# Shaping a nanobody against an FkbM methyltransferase domain

The target, a methyltransferase FkbM domain-containing protein from Marinilabiliaceae: MSGITKFLIWLSPRKLFINAQVKIEKSWLGSNYGGFYVHLPILDASSTVFSFGVGEDISFDQALIEEKEVSVQTFDPTPRVNEFIQPHLLKNENLSFSNYGLAAQNGEVLFYPPEDAVHVSCSVVPNKQTRESAYKVQMKRLVSILEEKDIGEIDLLKLDIEGGEYDVIPDIVKDKIRIKQLQLEIHPDLFPDGRQKTKKLIKLLNEAGFKIFGVSDTCRELSFINVDFV

The starting binder, a 117-residue nanobody: QVQLVESGGGLVQPGGSLRLSCAASRSIGGFYVMGWYRQAPGKERESVASHPRFYSPSYADSVKGRFTISRDNAKNTVYLQMNSLKPEDTAVYYCTTAGYRSYERSWGQGTQVTVSS

Co-folded model of the target and the binder:
């Protein structure tokens, strides 16, 4: 996104405008809309990298692997994403996937796939087939994931969890999980008082030692470095 | 595009209840969020409730505790249960969805809610 577009967003009275808070070396990785700025110098092949909410765009995760030969663990609760990612797992041993999502509480949630995912074009499909396509998807707290994997800290955490960040980030901060850098997509337009919710979220992160070093042209992909853990 | 049709609005006395329904022309299970907005005369449209696909509903402070959003994915319908209604709740209520890229919304035509004694 050009500087002119960012300037126009800044002029909008209803748009959330966010500035970087510290200046450090940064590189953009991933697609224009699925990528983030990354502080690459603190990453190496032994780094712990978690990427939540990958959907069907793993360009960010692939770019990290290409740049640092790091192993990237990806997560998404969606059954369709589990299907999407299988060929990519076969082609890249540094990529792994878990079919569960990140939340502020452990538990199961019922998921009803979109009509396109449950395709019914060929003939009459009974309601029981539609009902039987509903799945229980697993949601886990970050601390629970770390305990299961015997991991004490995270070098890079990417969150694109479609509004879950407003519940998850307070949970992560409360548990004092050690994270060196965080790539966060925010979703203020999805919620009542979303601008205020996002400002409070950033303040919470700042109080936990995270400082913004990179901001996408849309101001929706934010990159934080934790000054207490690097 | 998804078509959204709201119903259940009307005139109600202060302290009363209404249940709004929003019928979608296609499956709502794939949208990242379903929500309700309202617009009172002379005011900007404001978000009232949001129901993210995998996360807890969220409410504006002005309606928290009185309004409940829910969804029935089998019927492609989203509901807004409105209790303890106040004159300040008078507005046109709009059902909305956000797609894969969250910045684009589909909107219904709205249903009028009037709270008056």
């Amino acid at each position: 996104m050009s500087g002119i577009t960012k300037f126009l967003i800044w002029l909008s009275p209803r748009k959330l405008f966010i500035n970087a808070q510290v200046k450090i070396e940064k590189s953009w990785l991933g697609s224009n809309y699925g990528g983030f700025y990354v502080h690459l110098p603190i990453l190496d092949a032994s780094s712990t990298v978690f990427s939540f909410g990958v959907g069907e765009d793993i360009s960010f995760d692939q770019a990290l692997i290409e740049e640092k030969e790091v192993s990237v663990q990806t997560f998404d609760p969606t059954p369709r994403v589990n299907e999407f990612i299988q060929p990519h797992l076969l082609k890249n041993e540094n990529l792994s996937f878990s079919n569960y999502g990140l939340a502020a509480q452990n538990g199961e949630v019922l998921f009803y796939p979109p009509e396109d995912a449950v395709h019914v074009s060929c003939s009459v499909v009974p309601n029981k087939q539609t009902r039987e396509s509903a799945y229980k998807v697993q949601m886990k707290r970050l601390v629970s994931i770390l305990e299961e994997k015997d991991i004490g800290e995270i070098d890079l955490l990417k969150l694109d969890i479609e509004g879950g960040e407003y519940d998850v980030i307070p949970d992560i901060v409360k548990d004092k999980i050690r994270i060196k850098q965080l790539q966060l997509e925010i979703h203020p337009d999805l919620f009542p008082d979303g601008r205020q919710k996002t400002k409070k979220l950033i303040k919470l992160l700042n109080e936990a030692g995270f400082k913004i070093f990179g901001v996408s042209d849309t101001c929706r992909e934010l990159s934080f470095i934790n000054v207490d853990f690097v | 595009q998804v078509q959204l049709v709201e119903s259940g609005g009307g005139l109600v006395q202060p302290g009363g209840s209404l249940r709004l329904s929003c019928a979608a022309s296609r499956s709502i299970g794939g949208f990242y969020v379903m929500g309700w907005y309202r617009q009172a005369p002379g005011k900007e449209r404001e978000s009232v409730a949001s129901h993210p696909r995998f996360y807890s509903p969220s409410y504006a402070d002005s309606v928290k505790g009185r309004f409940t959003i829910s969804r029935d994915n089998a019927k492609n319908t989203v509901y807004l249960q409105m209790n303890s209604l106040k004159p300040e709740d008078t507005a046109v209520y709009y059902c909305t969805t956000a797609g894969y890229r969250s910045y684009e919304r589909s909107w219904g035509q709205g249903t009028q809610v009037t709270v008056s004694s």

The site includes a largely hydrophobic patch of strands and loops around target Ala103, Phe111, Val137 and Met139, the stretch from Ile161 to Asp167, and the segment from Asp189 to Asp193. Numbering is sequential along each chain, with no antibody scheme applied. All structures and binding outcomes here are computed, and none has been checked by experiment. Substitutions are always in the binder, and each variant is built on and compared with the running best.

## CDR1 and CDR3

The first variant is Val33Leu, in CDR1, where valine rests against target Leu190. Predicted binding is weaker, and the starting design remains the running best. No reliable binding orientation emerges, so contacts cannot explain the result.

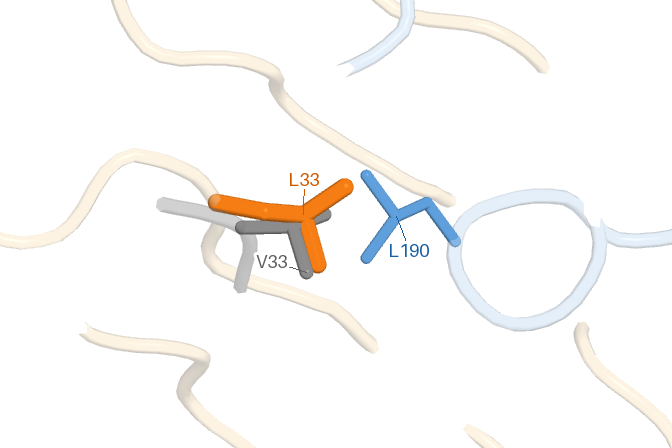
Val33Leu near target Leu190, with the old side chain gray, the new one orange and target residues blue. Here and below, any dashes link polar atoms that lie close in one sampled model; the discussion ignores those that don't recur across predictions.

Tyr32Arg replaces a CDR1 ring lying against target Glu162. This variant is predicted to bind more tightly and becomes the running best. Arginine also lies against Glu162, and its positive charge probably suits that acidic neighbor better. The gain comes even though binder Val33, Ser58 and Arg105 lose contacts.

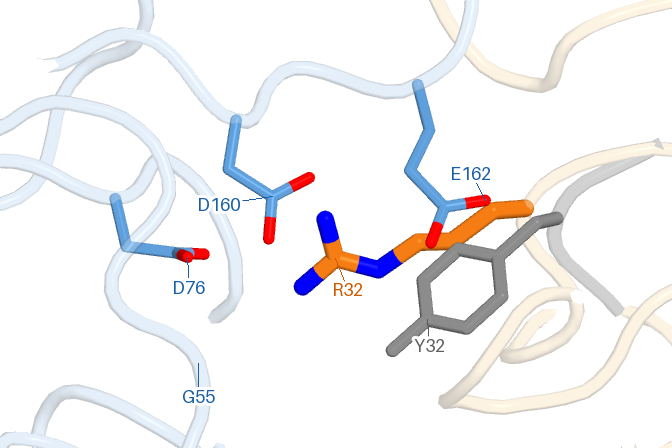
Tyr32Arg with target Gly55, Asp76, Asp160 and Glu162.

Arg101Lys alters a CDR3 residue that only grazes target Tyr33. Predicted binding is essentially unchanged, so the substitution is not kept. Lysine finds no lasting partner, while binder Arg105 regains a hydrogen bond to the backbone of target Asp189. Position 101 seems peripheral.

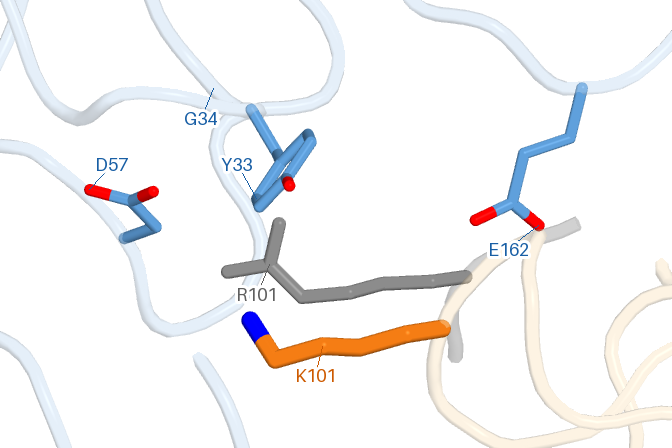
Arg101Lys with target Tyr33, Gly34, Asp57 and Glu162.

## Across the three loops

Gly30Ser+Tyr55Gly+Arg101Gly changes every CDR. Binder Gly30 brushes target Tyr112 and Pro114, and Arg101 skims target Tyr33. Binder Tyr55, in CDR2, hydrogen-bonds to the backbone of target Leu102 and sits against Ala103, Met139, Gly163 and Gly164. Predicted binding is far weaker, with no dependable placement. Losing the well-connected tyrosine is the likeliest cause, though this variant cannot isolate it.

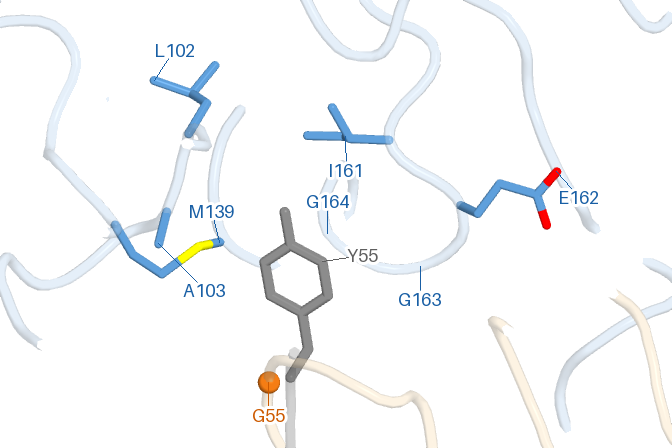
Tyr55Gly laid onto the earlier design's pose, with target Leu102, Ala103, Met139 and Ile161 to Gly164.

Val33Leu is now tested alongside Arg32, where the valine lightly touches target Glu162, Leu190 and Phe191. It makes no appreciable difference to predicted binding and is set aside. Leucine settles against Leu190 and Phe191, but binder Ser27 loses its hydrogen bond to the backbone of target Glu115, perhaps canceling any benefit. The same substitution can thus fare differently in different backgrounds.

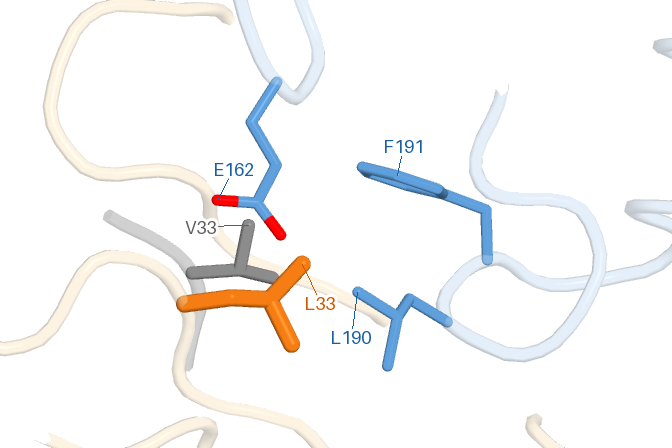
Val33Leu with target Glu162, Leu190 and Phe191.

Val33Leu+Met34Thr+Arg53Thr starts from those same light valine contacts. Binder Met34 has no regular partner, and Arg53, in CDR2, leans on target Phe111. The combination is expected to help and becomes the running best.

Leu33 only grazes target Leu190, and neither threonine holds a contact, but the nanobody shifts. Binder Ser56 now hydrogen-bonds to target Asp167 through both backbone and side chain, and Ser58 meets target Phe191, while Ser27 and Tyr37 give up contacts. The new seating may explain the gain. Leucine alone was neutral, but no single substitution can be credited.

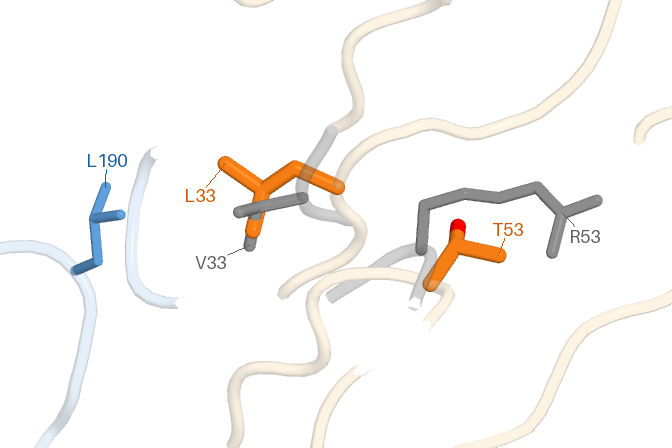
Arg53Thr and Val33Leu near target Leu190, with the old binder laid onto the new pose.

Tyr55Arg exchanges the ring that bonds to the backbone of target Leu102 and now lies against Ala103, Gly164 and Asp167. The variant is predicted to bind much more weakly, and it has no convincing docked position. Even with an aspartate nearby, a flexible, charged side chain apparently cannot replace a flat ring here.

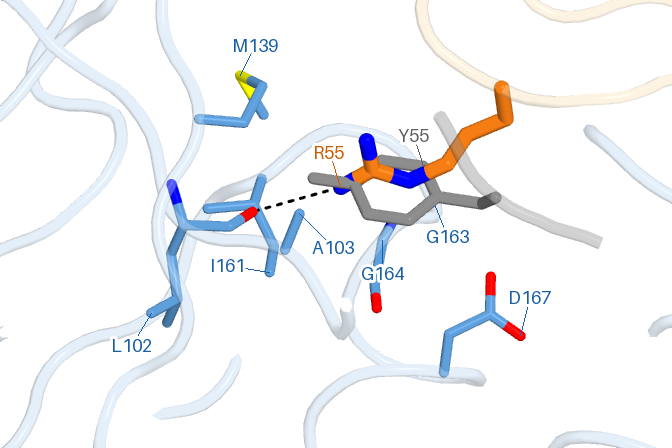
Tyr55Arg with target Leu102, Ala103, Met139, Ile161, Gly163, Gly164 and Asp167.

Phe31Ile+Tyr100Thr+Arg101Met involves the margins of the interface. Binder Phe31 has no steady partner, while Tyr100 and Arg101 brush target Thr78 and Arg80, respectively. The set is expected to hurt and is dropped. None of the new residues holds onto the target. So little contact is lost that the cause is unclear, though loop shape may matter.

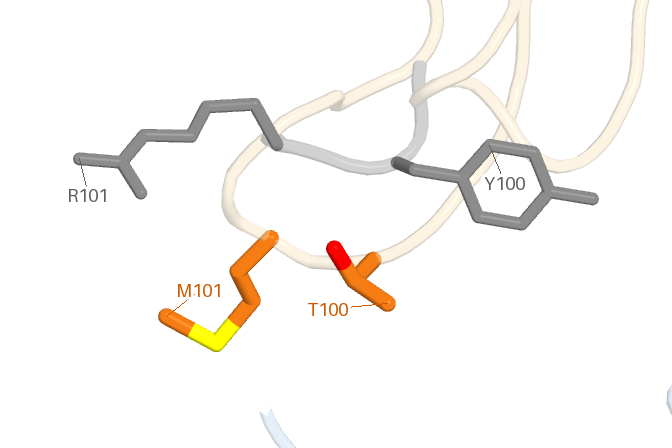
Arg101Met and Tyr100Thr, with the old binder laid onto the new pose and no target residue close enough to draw.

Tyr55Gly+Arg101Gly+Tyr103Arg removes the tyrosine bonded to target Leu102, the arginine skimming target Arg80, and a CDR3 tyrosine with no lasting contact. Predicted binding is much weaker, and the nanobody cannot be placed with confidence. Suspicion again falls on position 55, although the substitutions act together.

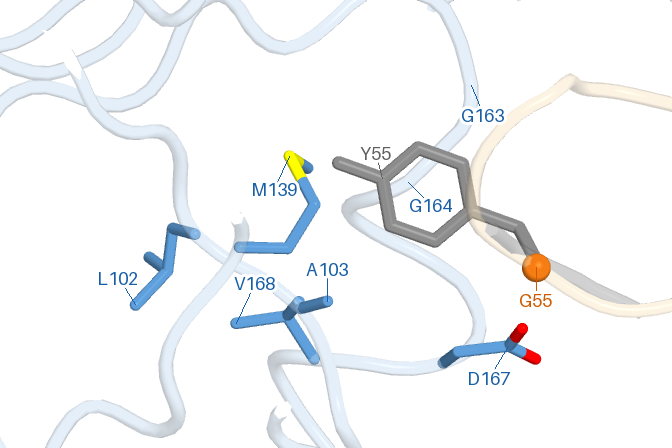
Tyr55Gly laid onto the earlier design's pose, with target Leu102, Ala103, Met139, Gly163, Gly164, Asp167 and Val168.

## CDR2 and the loops around it

Phe54Met replaces a CDR2 ring resting on target strand residues Val109, Val137 and Met139. Predicted binding is weaker, so phenylalanine stays. Methionine keeps Val137 and Met139 and reaches Phe111 in place of Val109. Hydrophobicity alone seems insufficient, and a broad, rigid ring probably covers this surface better.

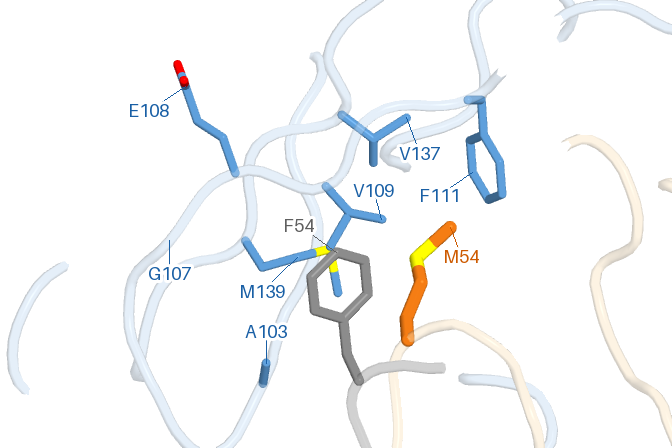
Phe54Met with target Ala103, Gly107, Glu108, Val109, Phe111, Val137 and Met139.

Ser50Leu enlarges a CDR2 residue that hydrogen-bonds to the backbone of target Leu190 and touches Phe191. This is expected to hurt greatly. Leucine contacts Leu190, Phe191 and Pro192, but it has no hydroxyl to make the bond. The nanobody moves, and binder Ser56 loses its bonds to target Asp167. Binder Asp61 also comes close to the like charge of target Asp193. Binder Arg105 regains its bond to target Asp189, but the extra bulk appears to spoil the fit overall.

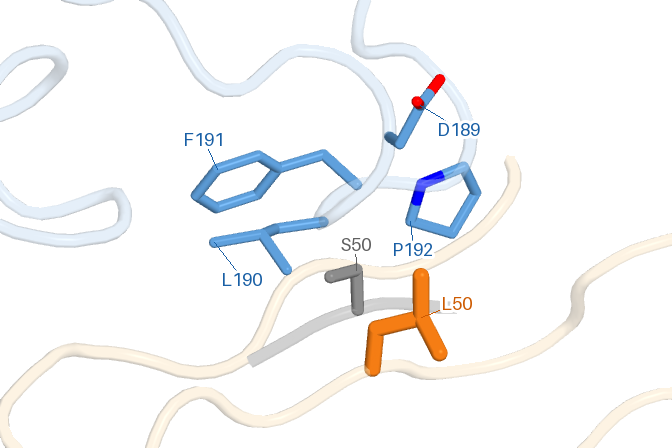
Ser50Leu with target Asp189, Leu190, Phe191 and Pro192.

In Tyr55Gly+Gly99Glu+Tyr100Phe, binder Tyr55 starts in its usual seat by target Leu102, Gly99 has no consistent contact, and Tyr100 grazes target Thr78. The variant is predicted to bind far more weakly, and no trustworthy arrangement emerges. The missing ring at position 55 could suffice, but the CDR3 substitutions may contribute.

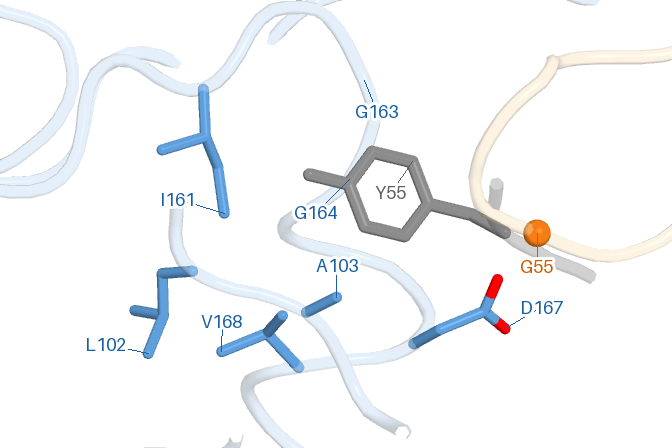
Tyr55Gly with target Leu102, Ala103, Ile161, Gly163, Gly164, Asp167 and Val168.

Arg101Gly, by itself, removes the side chain that brushes target Arg80. Predicted binding is stronger, making this the running best. Glycine has no steady contact, so the contacts offer little explanation. It may relieve repulsion between the arginines or let CDR3 relax. Its presence in earlier, much poorer variants shows how grouped substitutions can hide a useful one.

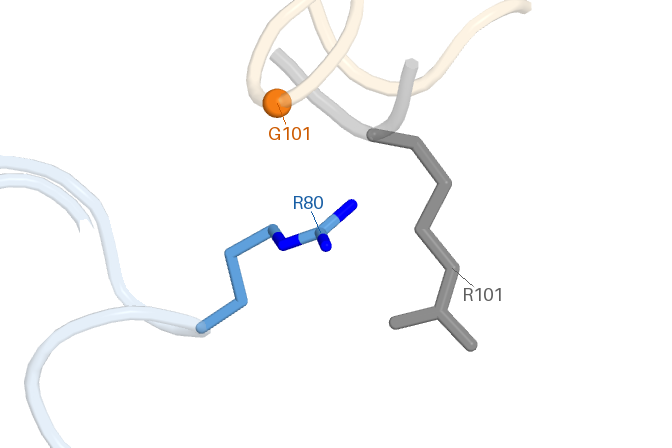
Arg101Gly near target Arg80, with the old binder laid onto the new pose.

Ile28Leu+Tyr55Gly+Tyr103Arg comes next. Binder Ile28 has no stable partner, and Tyr103 skims target Glu162. Tyr55 bonds to target Leu102 and lies against Ala103, Met139 and Gly164. Predicted binding is far weaker, with no credible pose, in keeping with the other variants that lack Tyr55.

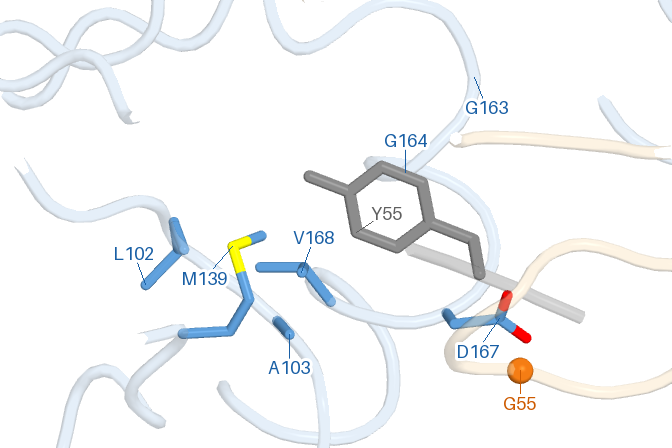
Tyr55Gly with target Leu102, Ala103, Met139, Gly163, Gly164, Asp167 and Val168.

Gly29Trp+Ser50Leu+Tyr55Val alters a CDR1 glycine lightly touching target Phe111, Tyr112 and Tyr135, along with the serine bonded to target Leu190 and the tyrosine bonded to target Leu102. The combination is expected to hurt badly, and its placement is uncertain. Both side chains lose the hydroxyls that could bond to the target backbone, a plausible cause that leaves the tryptophan's effect unknown.

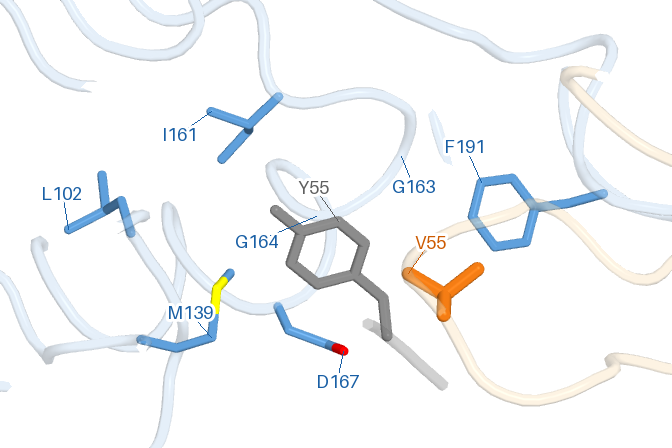
Tyr55Val with target Leu102, Met139, Ile161, Gly163, Gly164, Asp167 and Phe191.

Tyr55Met changes only the tyrosine held by target Leu102, Ala103, Met139 and Gly164. This variant is predicted to bind much more weakly. Methionine lies against target Gly163, Gly164, Asp167 and Phe191, with no bond to Leu102. As the nanobody shifts, binder Phe31 and Tyr37 gain contacts, but Ser27 loses its bond to target Tyr112, Arg32 its salt bridge to target Glu162, and Phe54 its contact with target Phe111. Tyrosine's ring and hydroxyl seem to position the whole interface.

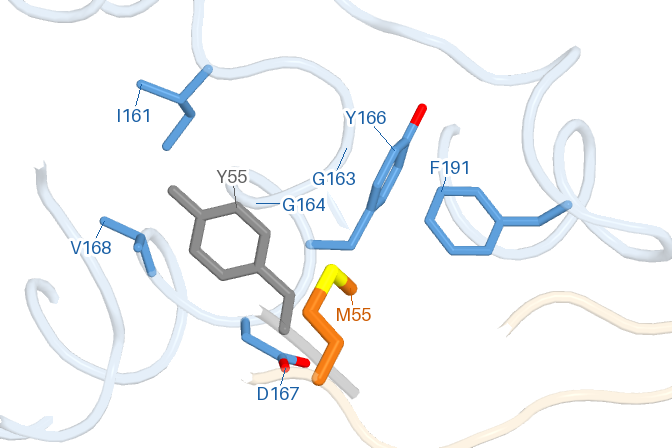
Tyr55Met with target Ile161, Gly163, Gly164, Tyr166, Asp167, Val168 and Phe191.

## The assembled interface

The best design overall carries Tyr32Arg+Val33Leu+Met34Thr+Arg53Thr+Arg101Gly: QVQLVESGGGLVQPGGSLRLSCAASRSIGGFRLTGWYRQAPGKERESVASHPTFYSPSYADSVKGRFTISRDNAKNTVYLQMNSLKPEDTAVYYCTTAGYGSYERSWGQGTQVTVSS

Its predicted binding is far stronger than that of the starting design, although confidence in the modelled interface is only moderate.

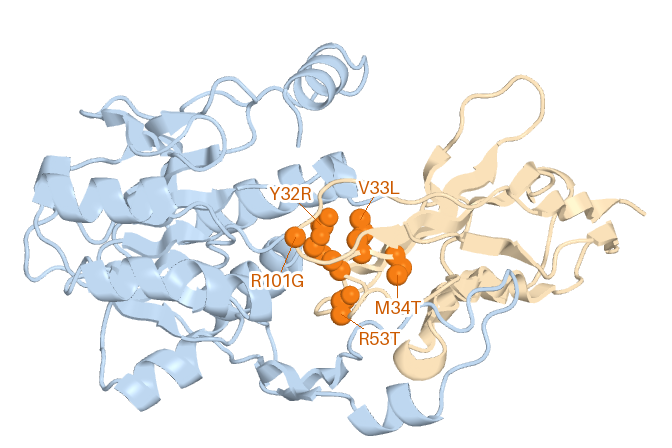
The whole final complex, with the target pale blue, the binder pale orange and side chains that differ from the start as orange spheres.

## What this target wants

The predictions favor an interface centered on CDR2. Binder position 55 calls for tyrosine, which bonds to the backbone of target Leu102 and lies against Ala103, Met139 and Gly164. Position 54 suits an aromatic ring spread over target Pro77, Val109, Phe111, Val137 and Met139. Position 50 suits a small hydrogen-bonding residue beside target Leu190 and Phe191. Binder Ser56 and Ser58, never varied, add bonds to target Asp167 and Asp193.

Outside CDR2, the predictions favor arginine at binder position 32, paired with target Glu162, and glycine over arginine at 101. Leucine at 33 and threonines at 34 and 53 are supported only as a group. The predictions argue against replacing Tyr55, exchanging Phe54 for a flexible chain, or putting a bulky hydrophobic residue at 50, especially where the nanobody then shifts and loses its polar contacts.